# Changing a nanobody against MsrB

The target is peptide methionine sulfoxide reductase MsrB.

Target sequence: MSKKNLDHLSEEQRYVTQEKGTEAPFTGELLHNKESGTYQCVCCGADLFSSDTKFDSGTGWPSFYDVMSSTAVKVEVDHSHGMVRQEVLCGSCNAHLGHVFNDGPDPTGLRYCINSLSLEFEKD

Starting nanobody, numbered sequentially along the chain: QLQLVESGGGLVQAGGSLRLSCTASGSVWMMGWFRQGPGKEREFVAYIDLSGGRLYYADSVKGRFTISRDNAKNTLYLQMNSLKSEDTAVYYCAAVDILSNNRVVWGKGTRVTVSS

Here is the predicted structure of the unmutated complex.
Amino acid sequence: MSKKNLDHLSEEQRYVTQEKGTEAPFTGELLHNKESGTYQCVCCGADLFSSDTKFDSGTGWPSFYDVMSSTAVKVEVDHSHGMVRQEVLCGSCNAHLGHVFNDGPDPTGLRYCINSLSLEFEKD
Amino acid sequence: QLQLVESGGGLVQAGGSLRLSCTASGSVWMMGWFRQGPGKEREFVAYIDLSGGRLYYADSVKGRFTISRDNAKNTLYLQMNSLKSEDTAVYYCAAVDILSNNRVVWGKGTRVTVSS
Repeated sequence: MSKKNLDHLSEEQRYVTQEKGTEAPFTGELLHNKESGTYQCVCCGADLFSSDTKFDSGTGWPSFYDVMSSTAVKVEVDHSHGMVRQEVLCGSCNAHLGHVFNDGPDPTGLRYCINSLSLEFEKD
Repeated sequence: QLQLVESGGGLVQAGGSLRLSCTASGSVWMMGWFRQGPGKEREFVAYIDLSGGRLYYADSVKGRFTISRDNAKNTLYLQMNSLKSEDTAVYYCAAVDILSNNRVVWGKGTRVTVSS
């Protein structure tokens, strides 16, 4: 399988997306973004989340209560750091995006807690 | 419940140094320092990513402040050198609690005042 070209990524973006790193809370460029548009995978450009599902969770990372489509992301069990969490991966290229929790708002009850460094924003 | 206890704040003359400490009562995996100056919003100062050993600094403090951690003591340090009046603020320790679904816990803060 040919690897996706990642030359466009900063070192920090590579750490998050390729090595499952987590950006510092409250530092992400997209955390407070309220513009209408689409959040895309920084690695491959796939559509991941709509601004319509973004909400202020107070947790220090961009938060979404739903995905762009049923295939936008994959969810896998993550046992790191002495925790059991549900890791969220880009459905197209497997880039690490963040985690999903069951403490989110209606209508889904879900909180996709996503690294700003894993995302690129396309304004409407 | 995770608790963070800061210490080391005080009054210092410009050009001087202080060392802040923050001890966590439980397991954490990310720790950092933020500050809030008079009439200003809370802003990022420095962060340490314990999983990768990475250090990050706000541009305003690069070269003057050093963040470090003693894992055995579960204690975060901020060495502040060449202090300026603009560094006057309440400094807050922040950490990510392993048990809190990636939620950030804040300390009560320690006041630093830099006088001329």

Every structure and outcome here comes from a computed prediction of the interface, with nothing measured in a lab.

## Candidate 1: S51I and N101Y

Problem: Binder S51 hydrogen-bonds to target Y15. Binder N101 packs against target F101 and hydrogen-bonds to target D103 and the R111 backbone. Is the S51I and N101Y variant predicted to bind worse than the starting design?

Solution: Yes, it is predicted to be worse, so the start remains the parent sequence. I51 rests against target H81, and Y101 keeps the F101 and R111 contacts. The hydrogen bonds to Y15 and D103 disappear from these positions, and either loss could contribute.

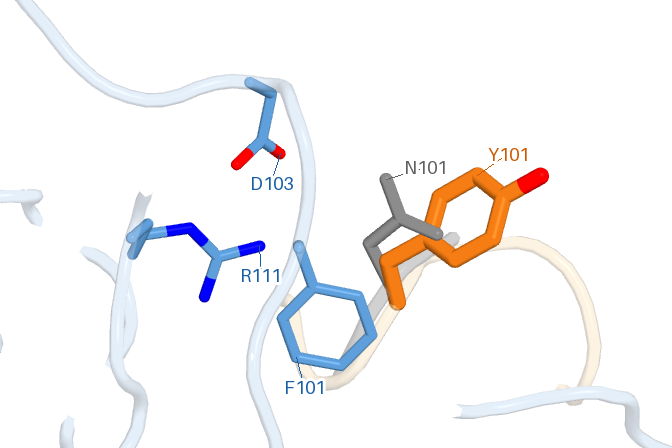
N101Y beside target F101, D103 and R111, with the old side chain gray, the new one orange and target residues blue. In every panel, a dashed line is a polar contact in that particular model; the description keeps to bonds found in a majority of the models.

## Candidate 2: V96F and R103Y

Problem: Binder V96 touches target W61. Binder R103 touches target T59 and forms a salt bridge with target D103, close to the like charge of target R111. Are V96F and R103Y predicted to strengthen or weaken binding?

Solution: They are predicted to weaken it greatly, and both are dropped. No reliable bound arrangement emerges, so there are no contacts to explain the result. Crowding from the larger ring at 96 is one possibility.

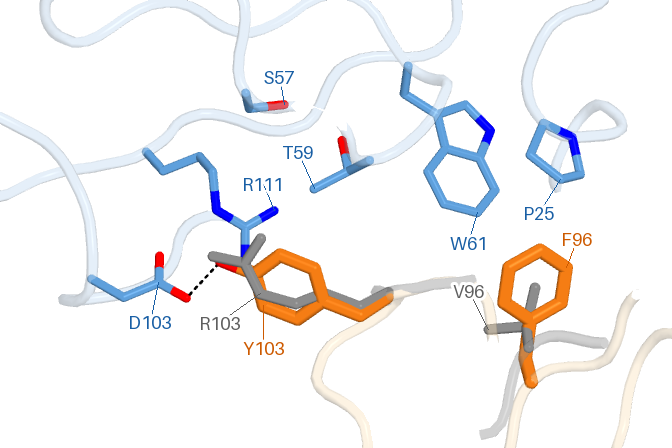
V96F and R103Y with target T59, W61, D103 and R111.

## Candidate 3: G52D and R54Y

Problem: Binder G52 grazes target Y15, while binder R54 packs against it and forms a salt bridge with target E11. How does predicted binding shift, if at all, with G52D and R54Y?

Solution: It shifts upward, and this candidate becomes the parent sequence. D52 hydrogen-bonds to Y15, and Y54 keeps the packing without the salt bridge. Offering this helical target tyrosine both an acceptor and an aromatic neighbor may outweigh the lost charge pair.

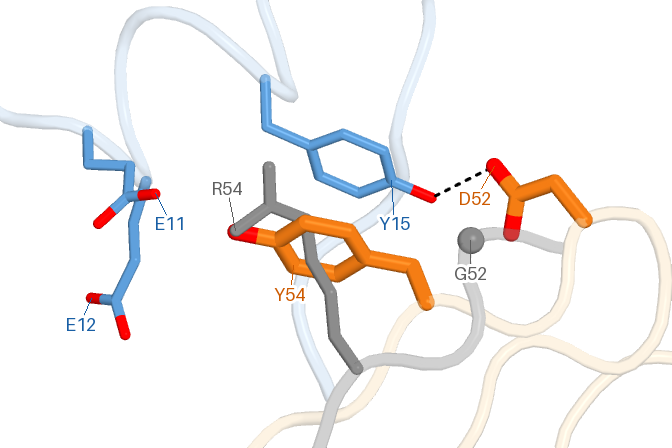
G52D and R54Y with target E11, E12 and Y15.

## Candidate 4: D49E and Y54L

Problem: Binder D49 hydrogen-bonds to target Y15, and binder Y54 lies against the same residue. Is a gain, a loss or no change predicted from D49E and Y54L?

Solution: A large predicted loss, so the parent sequence stays. The binder cannot be placed with confidence, leaving the cause open. A longer acid might misalign the hydrogen bond, or leucine might be a poor substitute for the ring.

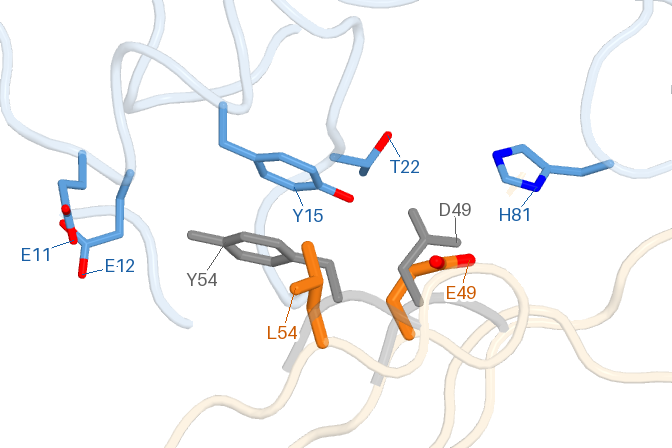
D49E and Y54L with target Y15, T22 and H81.

## Candidate 5: Y47F and L99T

Problem: Binder Y47 sits against target A24 and P25, and binder L99 against target M83. For predicted binding, is the Y47F and L99T variant an upgrade or a downgrade?

Solution: An upgrade, and both changes enter the parent sequence. F47 lacks the hydroxyl, and T99 is smaller and more polar than leucine. Both keep the same partners, so the contacts do not explain the improvement.

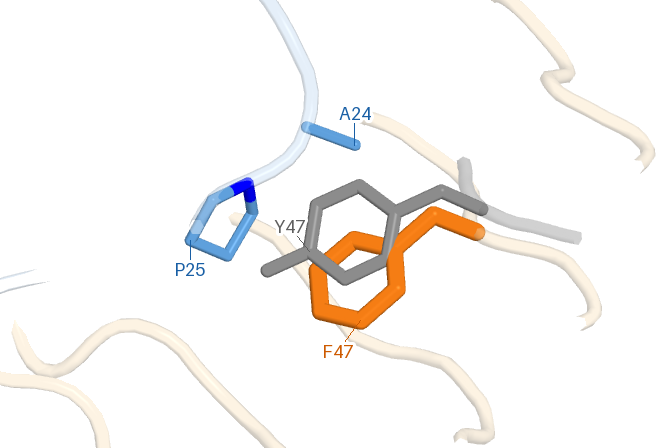
Y47F with target A24 and P25.

## Candidate 6: M30G and N102D

Problem: Binder M30 touches target T22. Binder N102 hydrogen-bonds to target R85 and packs against target F101. Is the M30G and N102D variant predicted to bind worse than the parent sequence?

Solution: No, it is predicted to be better, and both changes carry forward. D102 forms a salt bridge with R85 and stays against F101, while G30 has no lasting target contact. Binder W29 now reaches target W61, and binder R103 loses its salt bridge. The new charge pair plausibly helps, though removing the methionine side chain may also matter.

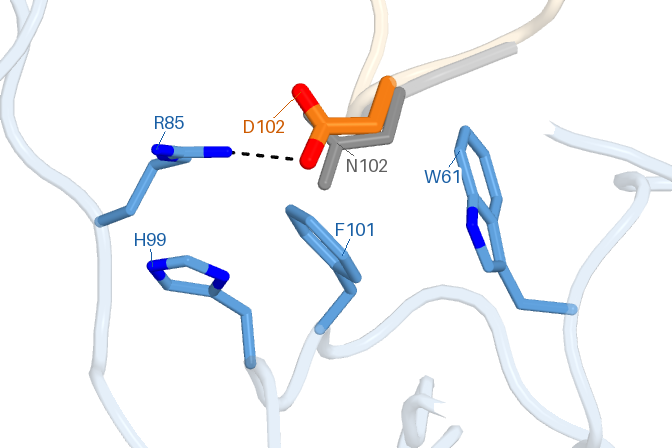
N102D with target W61, R85 and F101.

## Candidate 7: D52V and Y54V

Problem: Binder D52 and Y54 both pack against target Y15, and D52 also hydrogen-bonds to it. Are D52V and Y54V predicted to strengthen or weaken binding?

Solution: They are predicted to weaken it, and neither is kept. V54 still touches Y15, but V52 contacts target G21 instead. Valine's side chain offers neither an acceptor nor a broad ring, which probably leaves Y15 less well held.

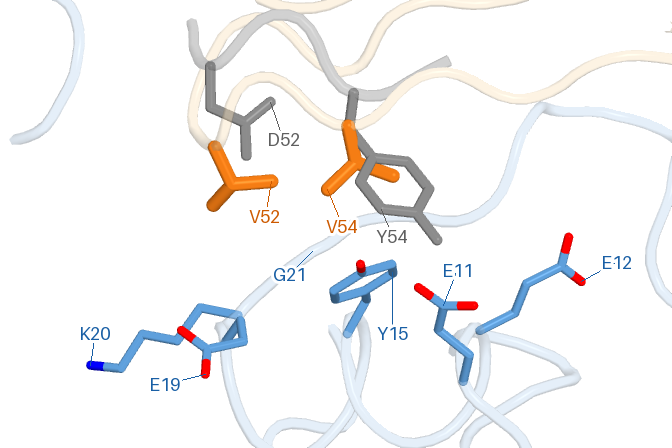
D52V and Y54V with target Y15 and G21.

## Candidate 8: D49H and Y54L

Problem: Target Y15 has a hydrogen bond with binder D49 and packing from binder Y54. Which way, if any, does predicted binding shift with D49H and Y54L?

Solution: It shifts sharply downward, and the parent sequence stands. H49 packs against target T22 and bonds to its backbone, while binder Y56 loses its own bond there. L54 still touches Y15, but binder D52 stops packing against it. The new bond may come at the expense of a better network.

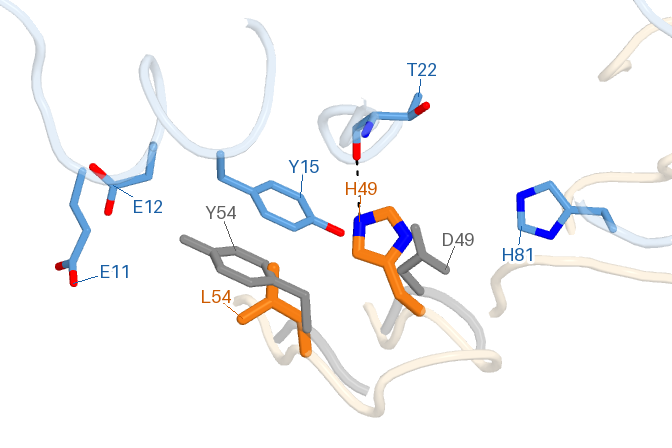
D49H and Y54L with target Y15, T22 and H81.

## Candidate 9: N101D and V104L

Problem: Binder N101 touches target F101 and bonds to target D103 and the R111 backbone. Binder V104 meets target P25, F26 and W61. Do N101D and V104L bring a predicted gain, loss or no change?

Solution: A predicted loss, so both are discarded. D101 keeps its other contacts but trades the D103 hydrogen bond for a close approach of negative charges. L104 and binder V96 both lose target W61. Repulsion, poorer packing or both could be responsible.

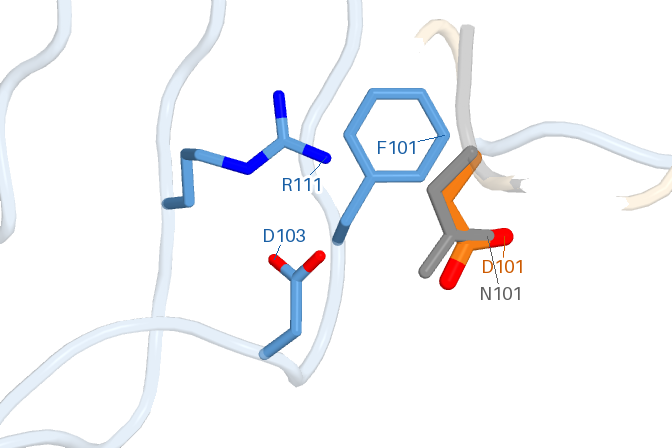
N101D with target F101, D103 and R111.

## Candidate 10: F47Y and L55T

Problem: Binder F47 covers target A24 and P25, while binder L55 has no consistent target partner. Are F47Y and L55T an upgrade or a downgrade for predicted binding?

Solution: Neither; this is a sideways move, and the parent sequence is retained. Y47 has the same partners, and T55 still has none. Either ring seems acceptable at 47, which cautions against crediting Y47F alone for the gain in candidate 5.

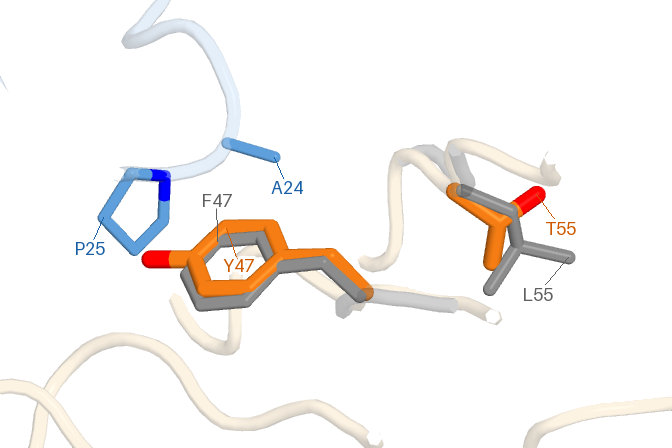
F47Y and L55T with target A24 and P25.

## Candidate 11: F47I and Y54R

Problem: Binder F47 lies on target A24 and P25, and binder Y54 on target Y15. Is the F47I and Y54R variant expected to bind worse than the parent sequence?

Solution: Yes, it is predicted to be far worse and is set aside. The modelled complex is too uncertain to read contacts from. Arginine at 54 is compatible with the starting interface, which casts suspicion on losing the ring at 47, but its neighbors have changed since then.

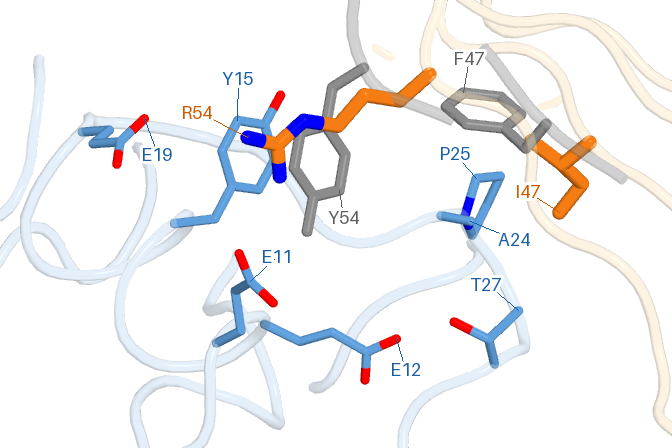
F47I and Y54R with target E11, Y15, A24 and P25.

## Candidate 12: D49S and N101D

Problem: Binder D49 hydrogen-bonds to target Y15, and binder N101 engages target F101, D103 and R111. Are D49S and N101D predicted to strengthen or weaken binding?

Solution: They are predicted to weaken it, so the parent sequence holds. S49 only brushes target Y15 and H81, and D101 again faces the like charge of target D103. Binder R103 regains its salt bridge, apparently without making up for the repulsion and missing hydrogen bonds.

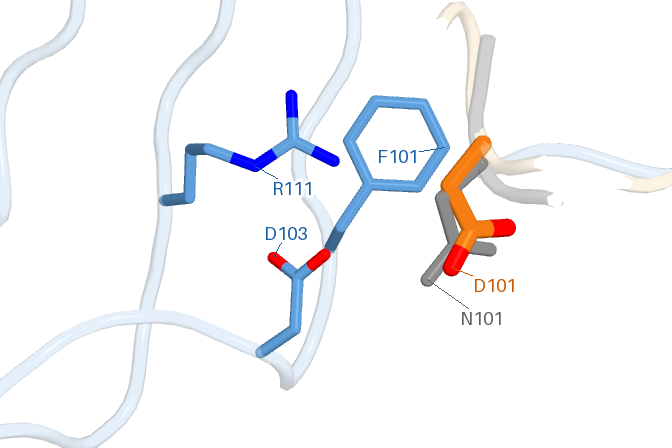
N101D near target F101, D103 and R111.

## Candidate 13: D49Y and Y54D

Problem: Binder D49 bonds to target Y15, and binder Y54 packs beside it. How does predicted binding shift, if at all, when D49Y and Y54D swap these side chains?

Solution: It shifts far downward, and the swap is dropped. Y49 lies along target T22, E23 and A24, bonding to the E23 backbone, while D54 touches and bonds to Y15. Binder W29, D52 and Y56 lose packing against target W61, Y15 and E12, respectively. Placement of the acid and ring seems to matter more than adding hydrogen bonds.

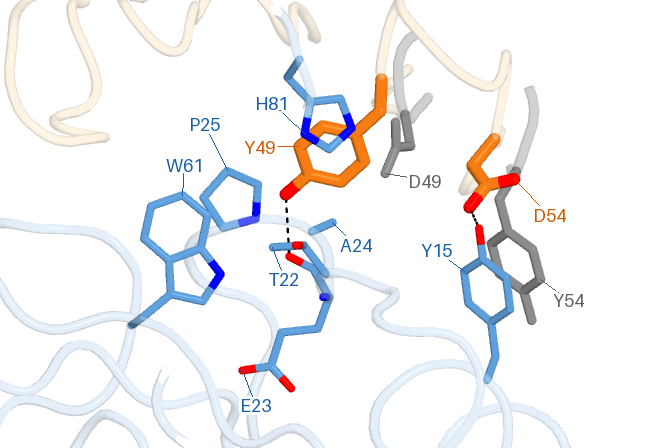
D49Y and Y54D with target Y15, T22, E23 and A24.

## Candidate 14: Y54L and Y56D

Problem: Binder Y54 touches target Y15. Binder Y56 spans target E12, Y15, E23 and A24 and hydrogen-bonds to the T22 backbone. Is the prediction for Y54L and Y56D a gain, a loss or no change?

Solution: A loss, leaving the parent sequence in place. L54 still meets Y15, but D56 only skims A24. A short acid probably cannot replace the ring's broad coverage, especially near target glutamates, though Y54L may share the cost.

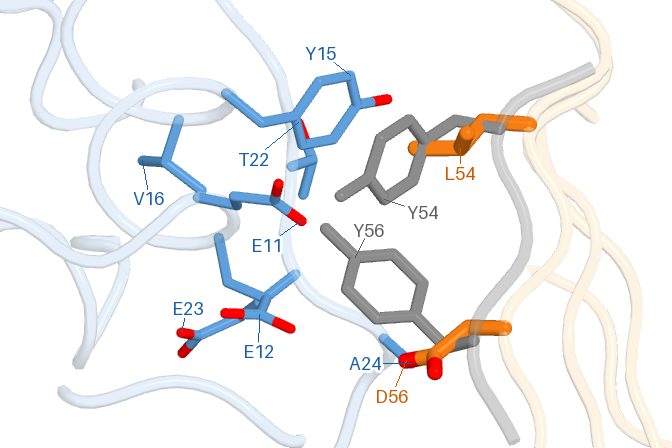
Y54L and Y56D with target E12, Y15, T22, E23 and A24.

## Candidate 15: D49F and Y54W

Problem: Binder D49 and Y54 hold target Y15 by a hydrogen bond and packing, respectively. For predicted binding, is the D49F and Y54W variant an upgrade or a downgrade?

Solution: A downgrade, and neither change carries forward. F49 rests on target T22, E23 and A24, and W54 on target E11 and Y15. The extra aromatic surface apparently fails to repay the lost hydrogen bond and the lost contact between binder W29 and target W61.

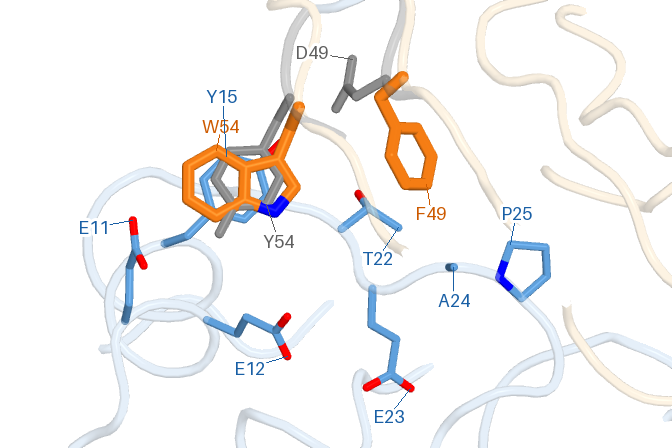
D49F and Y54W with target E11, Y15, T22, E23 and A24.

## Candidate 16: Y56M and N101I

Problem: Binder Y56 contacts target E12, Y15, E23, A24 and the T22 backbone. Binder N101 contacts target F101, D103 and R111. Is the Y56M and N101I variant predicted to bind worse than the parent sequence?

Solution: Yes, it is predicted to be worse and is not kept. M56 retains only E23 and A24. I101 keeps the F101 contact and the backbone bond with R111, but merely packs against D103. Both nonpolar replacements give up a hydrogen bond, which may explain the decline.

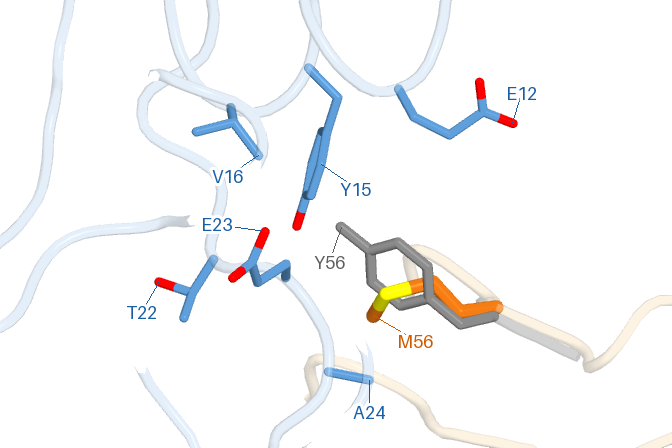
Y56M with target E12, Y15, T22, E23 and A24.

## Candidate 17: Y54L and V104W

Problem: Binder Y54 packs against target Y15, and binder V104 sits among target P25, F26 and W61. Are Y54L and V104W predicted to strengthen or weaken binding?

Solution: They are predicted to weaken it severely, so the parent sequence stays. No dependable complex is available to inspect. Tryptophan may be too bulky for the valine's space, but every candidate containing Y54L fares worse, so neither change can be singled out.

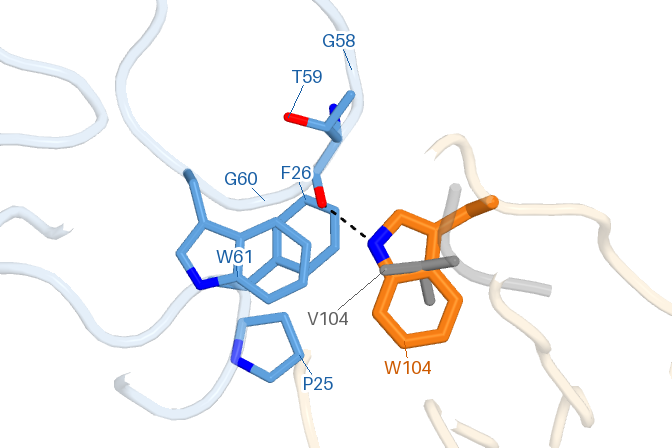
V104W with target P25, F26 and W61.

## Candidate 18: V28I and S51G

Problem: Binder V28 makes no sustained target contact, and binder S51 just grazes target H81. How does predicted binding shift, if at all, with V28I and S51G?

Solution: It shifts upward, and both changes join the parent sequence. I28 still lacks a regular partner, G51 still grazes H81, and binder V104 loses its packing against target W61. These contacts do not account for the gain, although glycine might ease the shape of its loop.

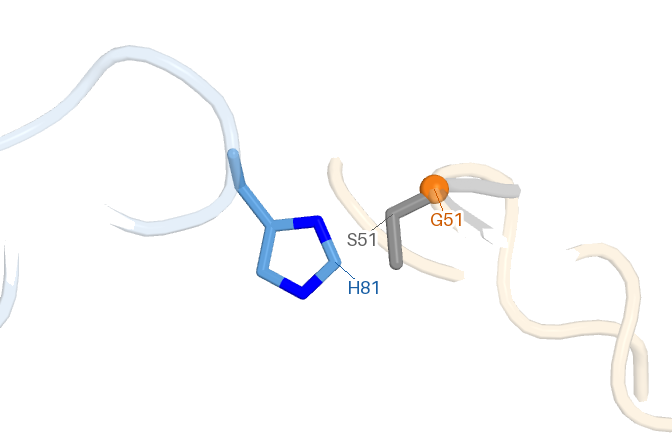
S51G with target H81.

## The resulting design

Candidate 18 is the overall best, with a confidently modelled interface and far better predicted binding than the start. It carries V28I, M30G, Y47F, S51G, G52D, R54Y, L99T and N102D.

Final sequence: QLQLVESGGGLVQAGGSLRLSCTASGSIWGMGWFRQGPGKEREFVAFIDLGDGYLYYADSVKGRFTISRDNAKNTLYLQMNSLKSEDTAVYYCAAVDITSNDRVVWGKGTRVTVSS

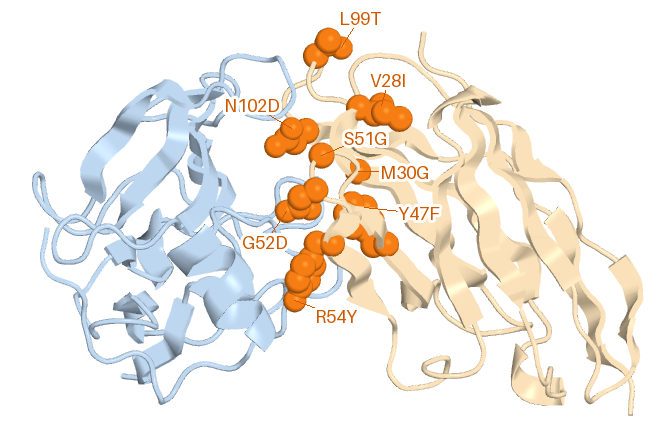
The whole final complex, with the target pale blue, the binder pale orange and side chains that differ from the start as orange spheres.

## What MsrB wants from a binder

Because the changes come in pairs, preferences at single positions are inferences. Around target Y15, the predictions favor aspartates at binder 49 and 52 for hydrogen bonding and tyrosines at 54 and 56 for packing, with Y56 also bonding to the target T22 backbone.

Along the target loop from T22 to T27, the favored design presents a largely aromatic surface of W29, F34, F44, F47, V104 and W106, with tyrosine also tolerated at 47. Binder W29 and the compact V96 meet target W61, while binder I98 and T99 cover target M83. Nearby, the predictions favor a neutral asparagine at binder 101 to bond with target D103, and an aspartate at binder 102 to pair with target R85.

The predictions disfavor designs that replace binder D49, remove the rings at 47, 54 or 56, enlarge the valines at 96 or 104, or put an acid or a bulky or nonpolar side chain at 101.